Designing an antibody against a KEOPS complex subunit

The target is a KEOPS complex subunit, or possibly one domain of it, from a Candidatus Bathyarchaeota archaeon. The site spans a sheet of strands, its adjoining loops and a helical flank, mixing hydrophobic and charged side chains. Nothing here is measured: all structures and effects on binding are computed predictions.

Target sequence: MAINRGEACFVMLDTSSKIRIEFSYRDKKTARAIQKSITPDNIDAPDGIHIIVTVDKNKLLLEVDSERSIGSLVSTLDDLLSCIQAAEETLEEI

Starting antibody Fv: VH: QVQLVQSGAEVKKPGASVKVSCKASGYSIKYLAIHWVRQAPGQGLEWIGEFFTLMNRTNYNEKFKSKATMTVDTSTNTAYMELSSLRSEDTAVYYCASGLWDPSGNKEWYWGQGTLVTVSS VL: DIQMTQSPSSLSASVGDRVTITCSASSSIYYVYWYQQKPGKAPKLLIYDTSKLASGVPSRFSGSGSGTDYTFTISSLQPEDIATYYCQQYESGRLTFGQGTKVEIK

Backbone model:
Amino acid sequence: MAINRGEACFVMLDTSSKIRIEFSYRDKKTARAIQKSITPDNIDAPDGIHIIVTVDKNKLLLEVDSERSIGSLVSTLDDLLSCIQAAEETLEEI
Amino acid sequence: QVQLVQSGAEVKKPGASVKVSCKASGYSIKYLAIHWVRQAPGQGLEWIGEFFTLMNRTNYNEKFKSKATMTVDTSTNTAYMELSSLRSEDTAVYYCASGLWDPSGNKEWYWGQGTLVTVSS
Amino acid sequence: DIQMTQSPSSLSASVGDRVTITCSASSSIYYVYWYQQKPGKAPKLLIYDTSKLASGVPSRFSGSGSGTDYTFTISSLQPEDIATYYCQQYESGRLTFGQGTKVEIK
């Protein structure tokens, strides 16, 4: 049975304003399912924090930009990563 | 510029343990997904696992789940891999590596220099 | 697990020759990565996402393919290209490498 956990392939942190993480999944359908789980409505991000989640084939690209403090960026990122983990665990149980 | 510097070569007897270190500089290890890869003499590359500190996540190759233990110490910016119950077939060069985008937006894998672990009776 | 099979296992060519290495996956994959490893050194990424050059990699290196069949090419072999080359896939959190291709100068 295949495991639906994404592998963090590439990370970039631009000091105080932006983080970018690429996850690799087994297929596009899985990456899309994870993408749905971390919509802005589900994350409750503060004003001035911008979240972009894209899927290209089996890859999910997570970008978080901040017009606010680094603390707000990190807090929002932690929430997003927790949602990704929860979604992956749900998919593994199927 | 990210650098991964590993601990020195080790010689061990069968049944012993070894702990290999991988110190990152130029980047906080908290934001790195650290991979461990081994290469036996004259052989190809074999993936051991990944530790991603942001998610407190480990992914092990099933072959190595009972052999390797990966950890990260963010206060020293250092990753570790401990190998237990060493056997002669564990003789290899062990690498740490991490994937990043460079400043120009191109992808890059940064590799440690490798640590030779020799297991002999 | 997805198996990656490289061909050939070794080759010998002259400076200026076009060199081609193939990599077959046991099932369809989306992306392949190509690495160069010189004796006593860590692997170095040359090609990512099947066809994109890593930073500082000369344009004589290229990659292509899809599905199960992937190709790595050196358009004009140089003396400094003596190395072992590996393909690698990276799906579902599992890195799998091909067995390597040793490239030598005649």

Numbering is sequential along each chain. Antibody residues are marked heavy or light, and unmarked residues belong to the target. Each variant is made from and compared with the parent, the best design so far.

1. Does the antibody attach better with heavy Trp101Tyr and light Ile29Val, Tyr90Leu and Glu91Ser? Result: No, about as before in the prediction. In CDR-H3, tyrosine keeps much of tryptophan's packing across Phe10, Val11, Met12, Arg20 and Glu22. It loses Ile21 and Leu61 but hydrogen-bonds to Glu22 and the Val11 backbone, a plausible even trade. Light Leu90 still packs on Cys9, and the other edited positions contribute little contact.

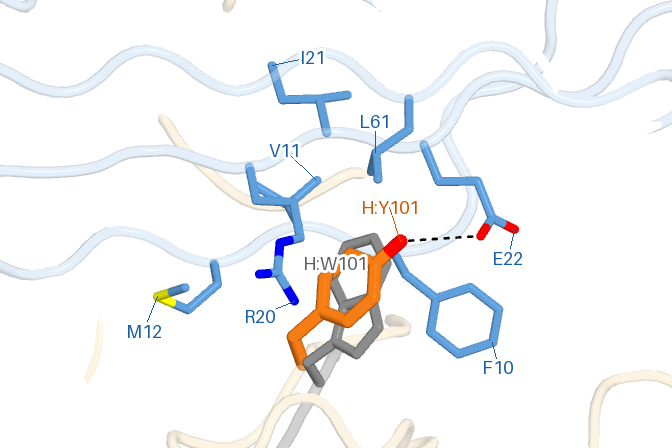
Heavy Trp101Tyr beside Phe10, Met12, Arg20 and Glu22, with the old side chain gray, the new one orange and the target blue. Dashes in these pictures mark polar contacts in a single prediction; only those that persist from model to model count as bonds in the text.

2. Would light Gly93Leu make binding worse or better? Result: Neither, by prediction. This CDR-L3 glycine only grazes the target, while leucine rests against Arg5, Gly6 and Glu7. That polar stretch probably offers a hydrophobic side chain little reward.

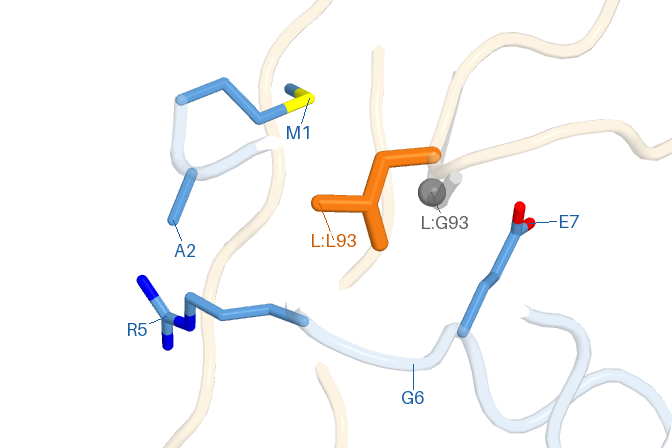
Light Gly93Leu near Arg5, Gly6 and Glu7.

3. Do heavy Phe52Pro and Leu100Val with light Tyr33Leu and Tyr90Trp leave binding unchanged? Result: No, predicted binding goes down. The pose shifts, and heavy position 52 in CDR-H2 loses its hydrophobic seat on Ala8, Val11 and Ile21. Light position 33 loses Phe10 and a hydrogen bond to Lys59, light Trp90 merely brushes the target, and heavy position 100 stays marginal. The missing aromatic contacts are likely causes, though no edit is isolated.

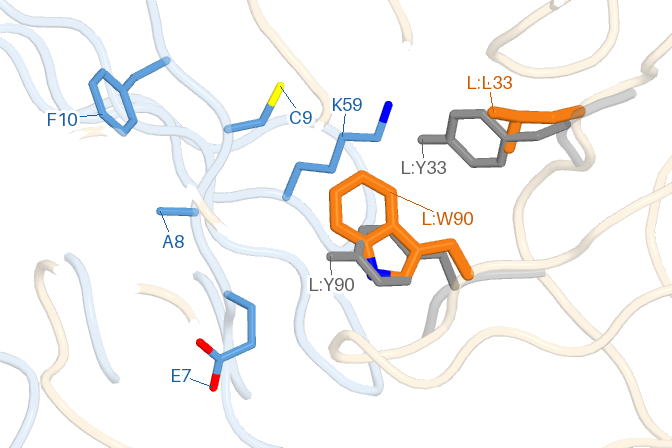
Light Tyr90Trp and Tyr33Leu with Glu7, Cys9, Phe10 and Lys59.

4. What is the binding outcome of light Glu91Ser? Result: No meaningful shift is predicted. Both side chains only skim the region around Ser24 and Tyr25, so this CDR-L3 position seems to have little to lose.

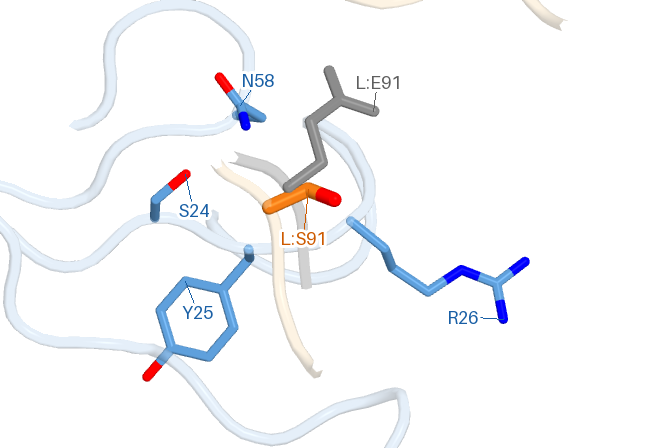
Light Glu91Ser near Ser24, Tyr25, Arg26 and Asn58.

5. Is there any binding penalty from heavy Gly99Arg? Result: Yes, a large predicted penalty. The CDR-H3 glycine makes a backbone-to-backbone hydrogen bond with Val11, and with arginine no reliable bound arrangement emerges. Such a close approach to a strand probably leaves no room for a long, charged side chain.

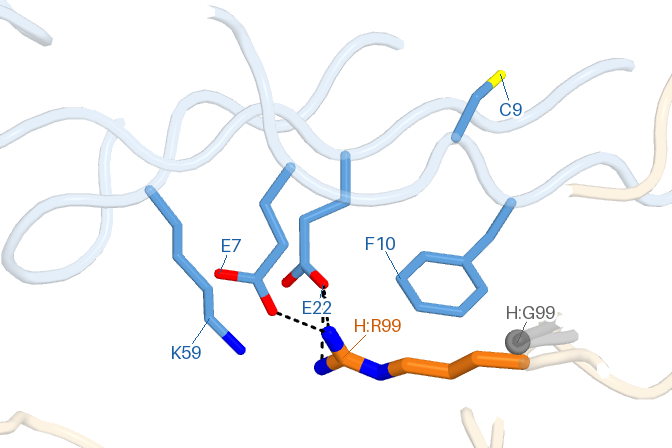
Heavy Gly99Arg with Glu7, Cys9, Phe10 and Glu22.

6. Do heavy Thr58Pro and light Ile29Val, Tyr90Leu and Arg94Ser strengthen or weaken the complex? Result: They do neither in the model. Heavy Pro58 keeps the backbone hydrogen bond to Arg5, and light Val29, like isoleucine, makes no lasting contact. Light Leu90 gives up Glu7 packing and the hydrogen bond to Ser24, while light Ser94 gains a backbone bond to Glu7.

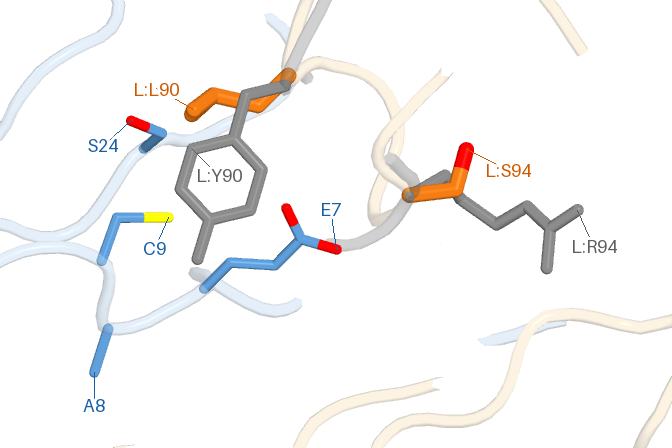
Light Tyr90Leu and Arg94Ser with Glu7, Cys9 and Ser24.

7. Does the antibody attach better after light Tyr90Leu alone? Result: No, it is expected to attach about as before. Leucine retains Cys9 but drops the Glu7 and Ser24 contacts, which suggests that this CDR-L3 position needs no aromatic ring.

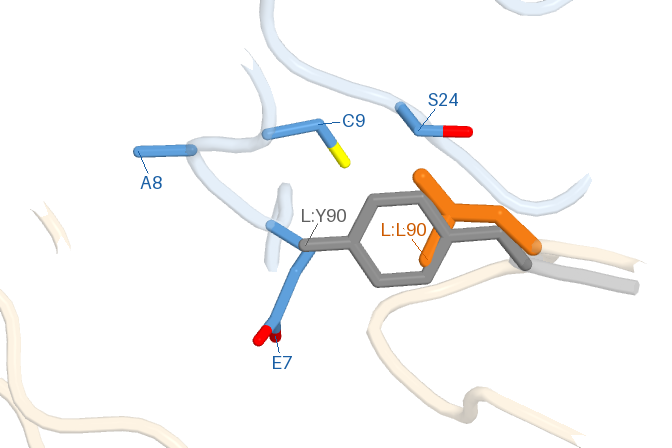
Light Tyr90Leu beside Glu7, Cys9 and Ser24.

8. Would heavy Tyr31Arg and Glu50Gly with light Tyr30His and Ser92Pro make binding worse or better? Result: Much worse, by prediction. The variant has no dependable placement on the target. In the parent, heavy Tyr31 covers Leu13 and Ile19, heavy Glu50 lies against Glu7, light Tyr30 meets Asp27, Lys57 and Asn58, and light Ser92 bonds to the Arg26 backbone. Arginine may suit the hydrophobic Leu13 patch poorly, but the blame cannot be divided.

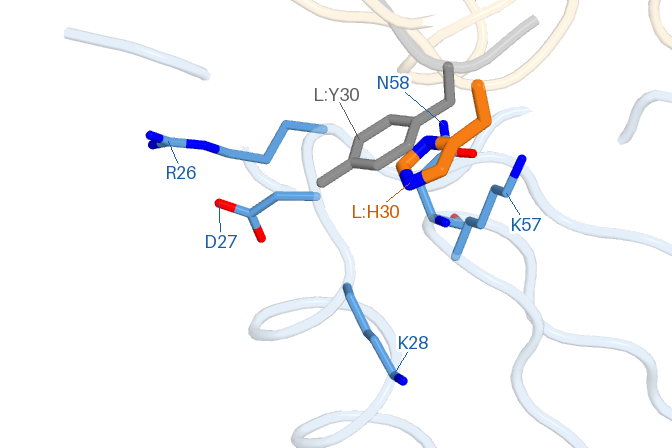
Light Tyr30His, laid onto the parent's pose, near Asp27, Lys57 and Asn58.

9. Does light Ile29Asp leave binding unchanged? Result: No, predicted binding goes up. Isoleucine has no stable contact, whereas the CDR-L1 aspartate forms a backbone-to-backbone hydrogen bond with Asn58. Light Tyr30 trades Asp27 and Lys57 for packing and a hydrogen bond at Arg26, and heavy Trp47 reaches Glu7. The loop appears to reseat, perhaps helped by negative charge near Lys28 and Lys57, although no salt bridge is seen. This variant becomes the parent.

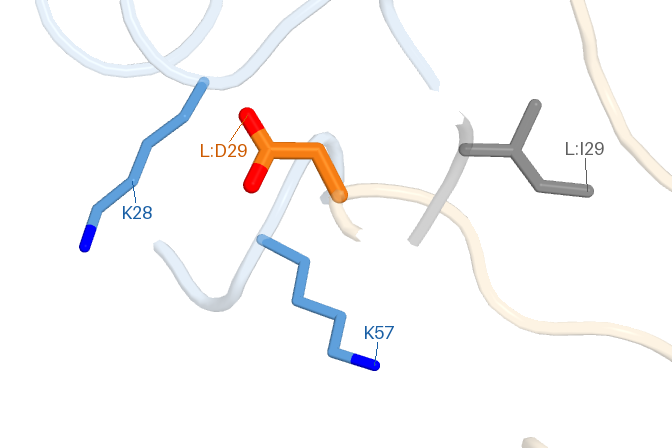
Light Ile29Asp near Lys28 and Lys57, with the old antibody laid onto the new pose.

10. What is the binding outcome of heavy Lys107Arg? Result: A predicted reduction. Both CDR-H3 side chains pack on Phe10, form a salt bridge with Glu22 and sit near the like-charged Lys59. The contacts do not explain the loss.

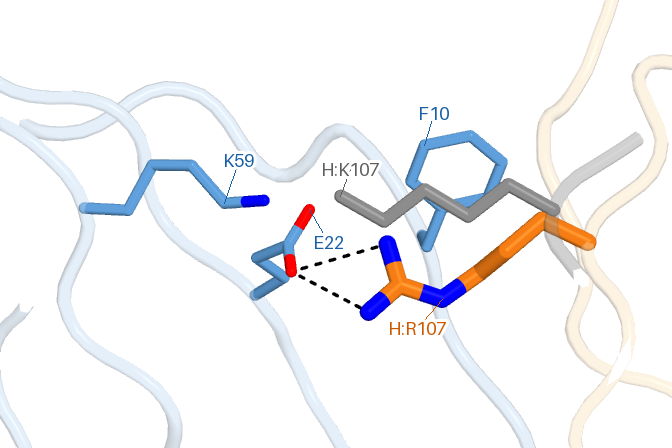
Heavy Lys107Arg with Phe10, Glu22 and Lys59.

11. Is there any binding penalty from heavy Ala33Phe, Gly99Ile and Trp109Leu with light Arg94His? Result: Yes, the model predicts a penalty. Heavy Phe33 adds Glu7 to its Ala8 contact, but heavy Ile99 loses the Val11 backbone bond and heavy Leu109 leaves Phe10. Heavy Phe52 also slips off Ile21, while light position 94 has little contact either way. Crowding at heavy position 99 would fit variant 5, though the other edits may contribute.

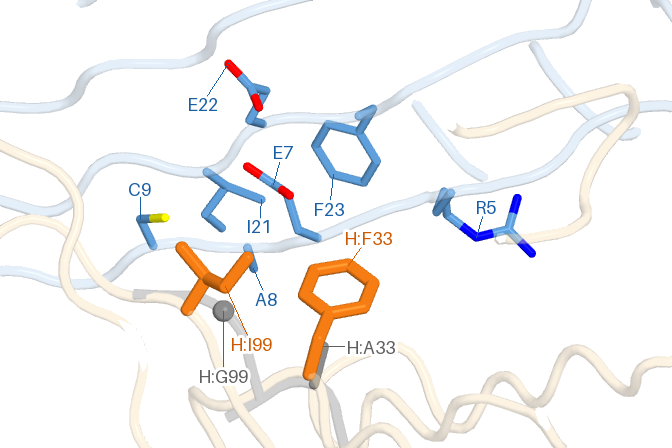
Heavy Ala33Phe and Gly99Ile with Glu7, Ala8, Cys9 and Ile21.

12. Does light Asp49Ser strengthen or weaken the complex? Result: It weakens the modelled complex greatly. The CDR-L2 aspartate forms a salt bridge with Lys59, and with serine the antibody finds no convincing pose. That charge pair appears to be an anchor, despite the like charge of nearby Glu22.

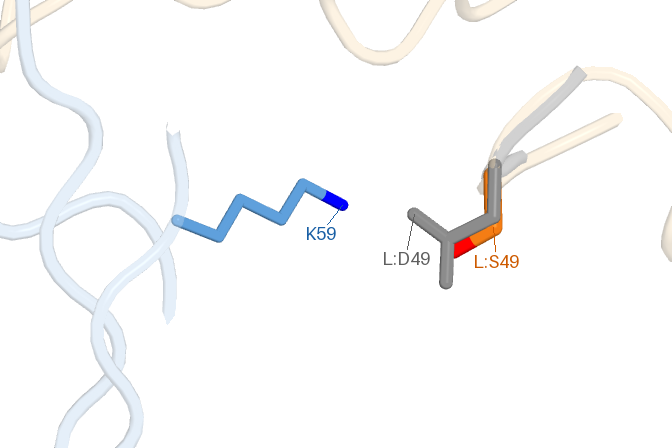
Light Asp49Ser, laid onto the parent's pose, beside Lys59.

13. Does the antibody attach better after light Thr50Asp? Result: No, predicted attachment is about as before. Threonine makes no regular contact, and aspartate adds a salt bridge to Lys57. At this CDR-L2 position, the cost of shedding water may cancel the attraction.

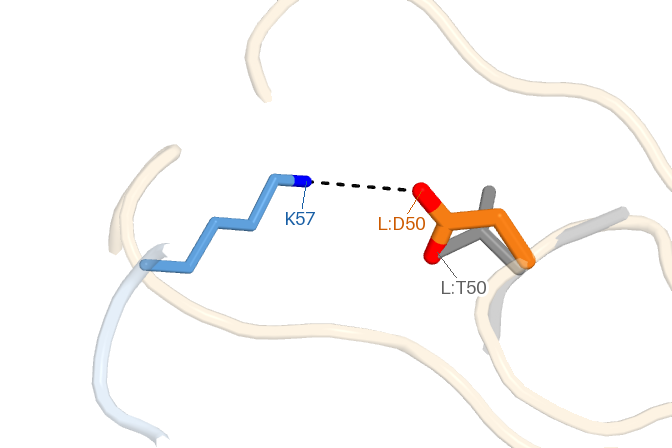
Light Thr50Asp beside Lys57.

14. Would heavy Leu100Met and light Tyr30Gly, Tyr90Pro and Arg94Tyr make binding worse or better? Result: Neither, in the prediction. Light Gly30 surrenders the Arg26 contacts, while light Pro90 keeps Cys9 and Ser24 and heavy Met100 stays marginal. Light Tyr94 gains a backbone bond to Glu7 and light Asp29 now touches Lys28, which may offset the loss.

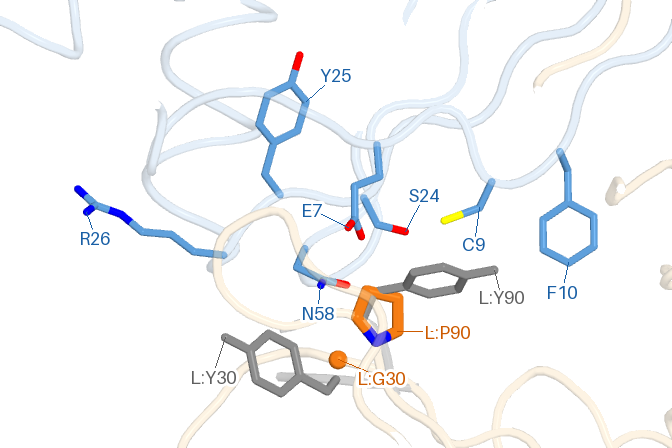
Light Tyr90Pro and Tyr30Gly with Cys9, Ser24, Arg26 and Asn58.

15. Does light Ser92Ala leave binding unchanged? Result: Yes, it is computed to be essentially unchanged. In this parent the CDR-L3 serine only brushes Arg26, as alanine does, so its hydroxyl seems dispensable.

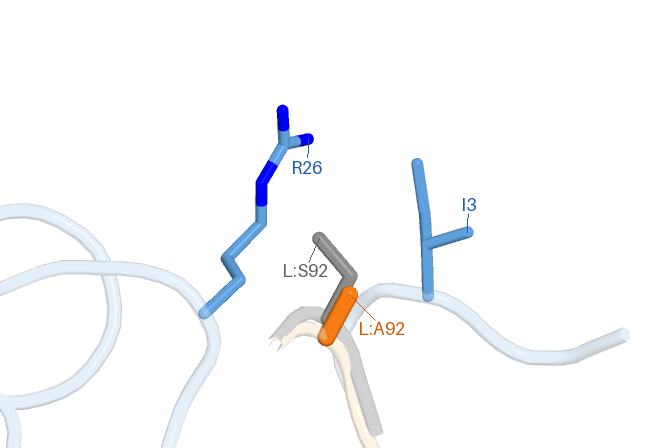
Light Ser92Ala near Ile3 and Arg26.

16. What is the binding outcome of heavy Asn59His with light Asp29Asn, Asp49Leu and Gly93Asn? Result: A large predicted reduction, with no trustworthy pose. In the parent, heavy Asn59 and light Gly93 hardly touch the target, while light Asp29 bonds to Asn58 and light Asp49 pairs with Lys59. Given variant 12, losing that salt bridge could be enough, so the other edits cannot be judged.

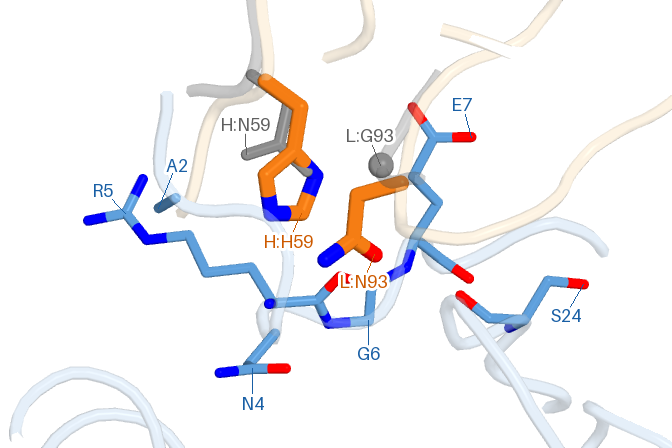
Heavy Asn59His and light Gly93Asn, laid onto the parent's pose, near Arg5, Gly6 and Glu7.

17. Is there any binding penalty from heavy Glu108Lys and Trp109Tyr with light Tyr31Phe and Gly93Pro? Result: None; the model predicts a gain. Heavy Tyr109 keeps an aromatic ring on Phe10, which heavy position 108 still only grazes. Light Phe31 loses a hydrogen bond to Asp56 but keeps its packing on Asp56, Lys57 and Lys59. Light Pro93 has little contact, though it could stiffen CDR-L3. The contacts do not account for the gain, and no single edit can be credited. All four are carried forward.

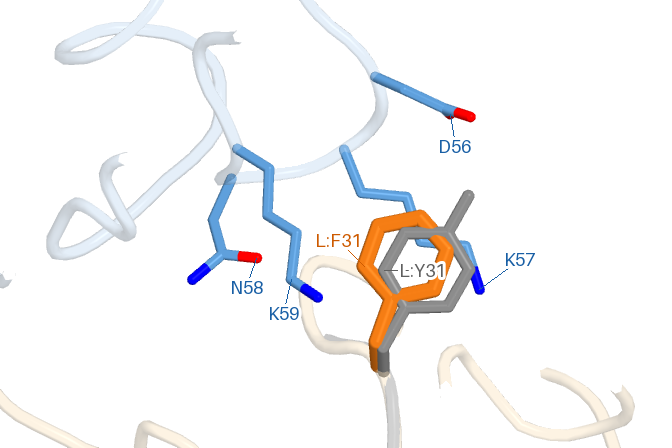
Light Tyr31Phe with Asp56, Lys57, Asn58 and Lys59.

Variant 17 is the best design overall, combining its four edits with light Ile29Asp. It is predicted to bind far better than the starting antibody, with a confidently modelled interface.

Final sequence: VH: QVQLVQSGAEVKKPGASVKVSCKASGYSIKYLAIHWVRQAPGQGLEWIGEFFTLMNRTNYNEKFKSKATMTVDTSTNTAYMELSSLRSEDTAVYYCASGLWDPSGNKKYYWGQGTLVTVSS VL: DIQMTQSPSSLSASVGDRVTITCSASSSDYFVYWYQQKPGKAPKLLIYDTSKLASGVPSRFSGSGSGTDYTFTISSLQPEDIATYYCQQYESPRLTFGQGTKVEIK

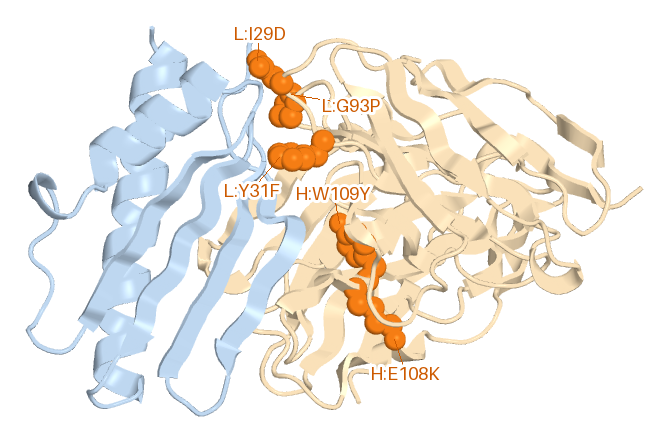
The final complex, with the target pale blue, the antibody pale orange and the changed side chains as orange spheres.

For this target, the predictions favor glycine at heavy 99 against the Val11 backbone, aspartate at light 49 opposite Lys59, aspartate at light 29 beside Asn58, and lysine over arginine at heavy 107 by Glu22. They also appear to favor aromatic rings at heavy 101, heavy 109 and light 33 around Phe10, and at heavy 52 on Ala8, Val11 and Ile21, although these are tested only in combinations. Heavy Leu54 and Met55 cover the helix at Leu81 and heavy Arg57 pairs with Glu88, but none is varied.

Light positions 90 to 94 accept several substitutions, and neither leucine packing at light 93 nor a salt bridge from light 50 brings a predicted gain. The predictions argue most strongly against bulk at heavy 99 and against removing the negative charge at light 49.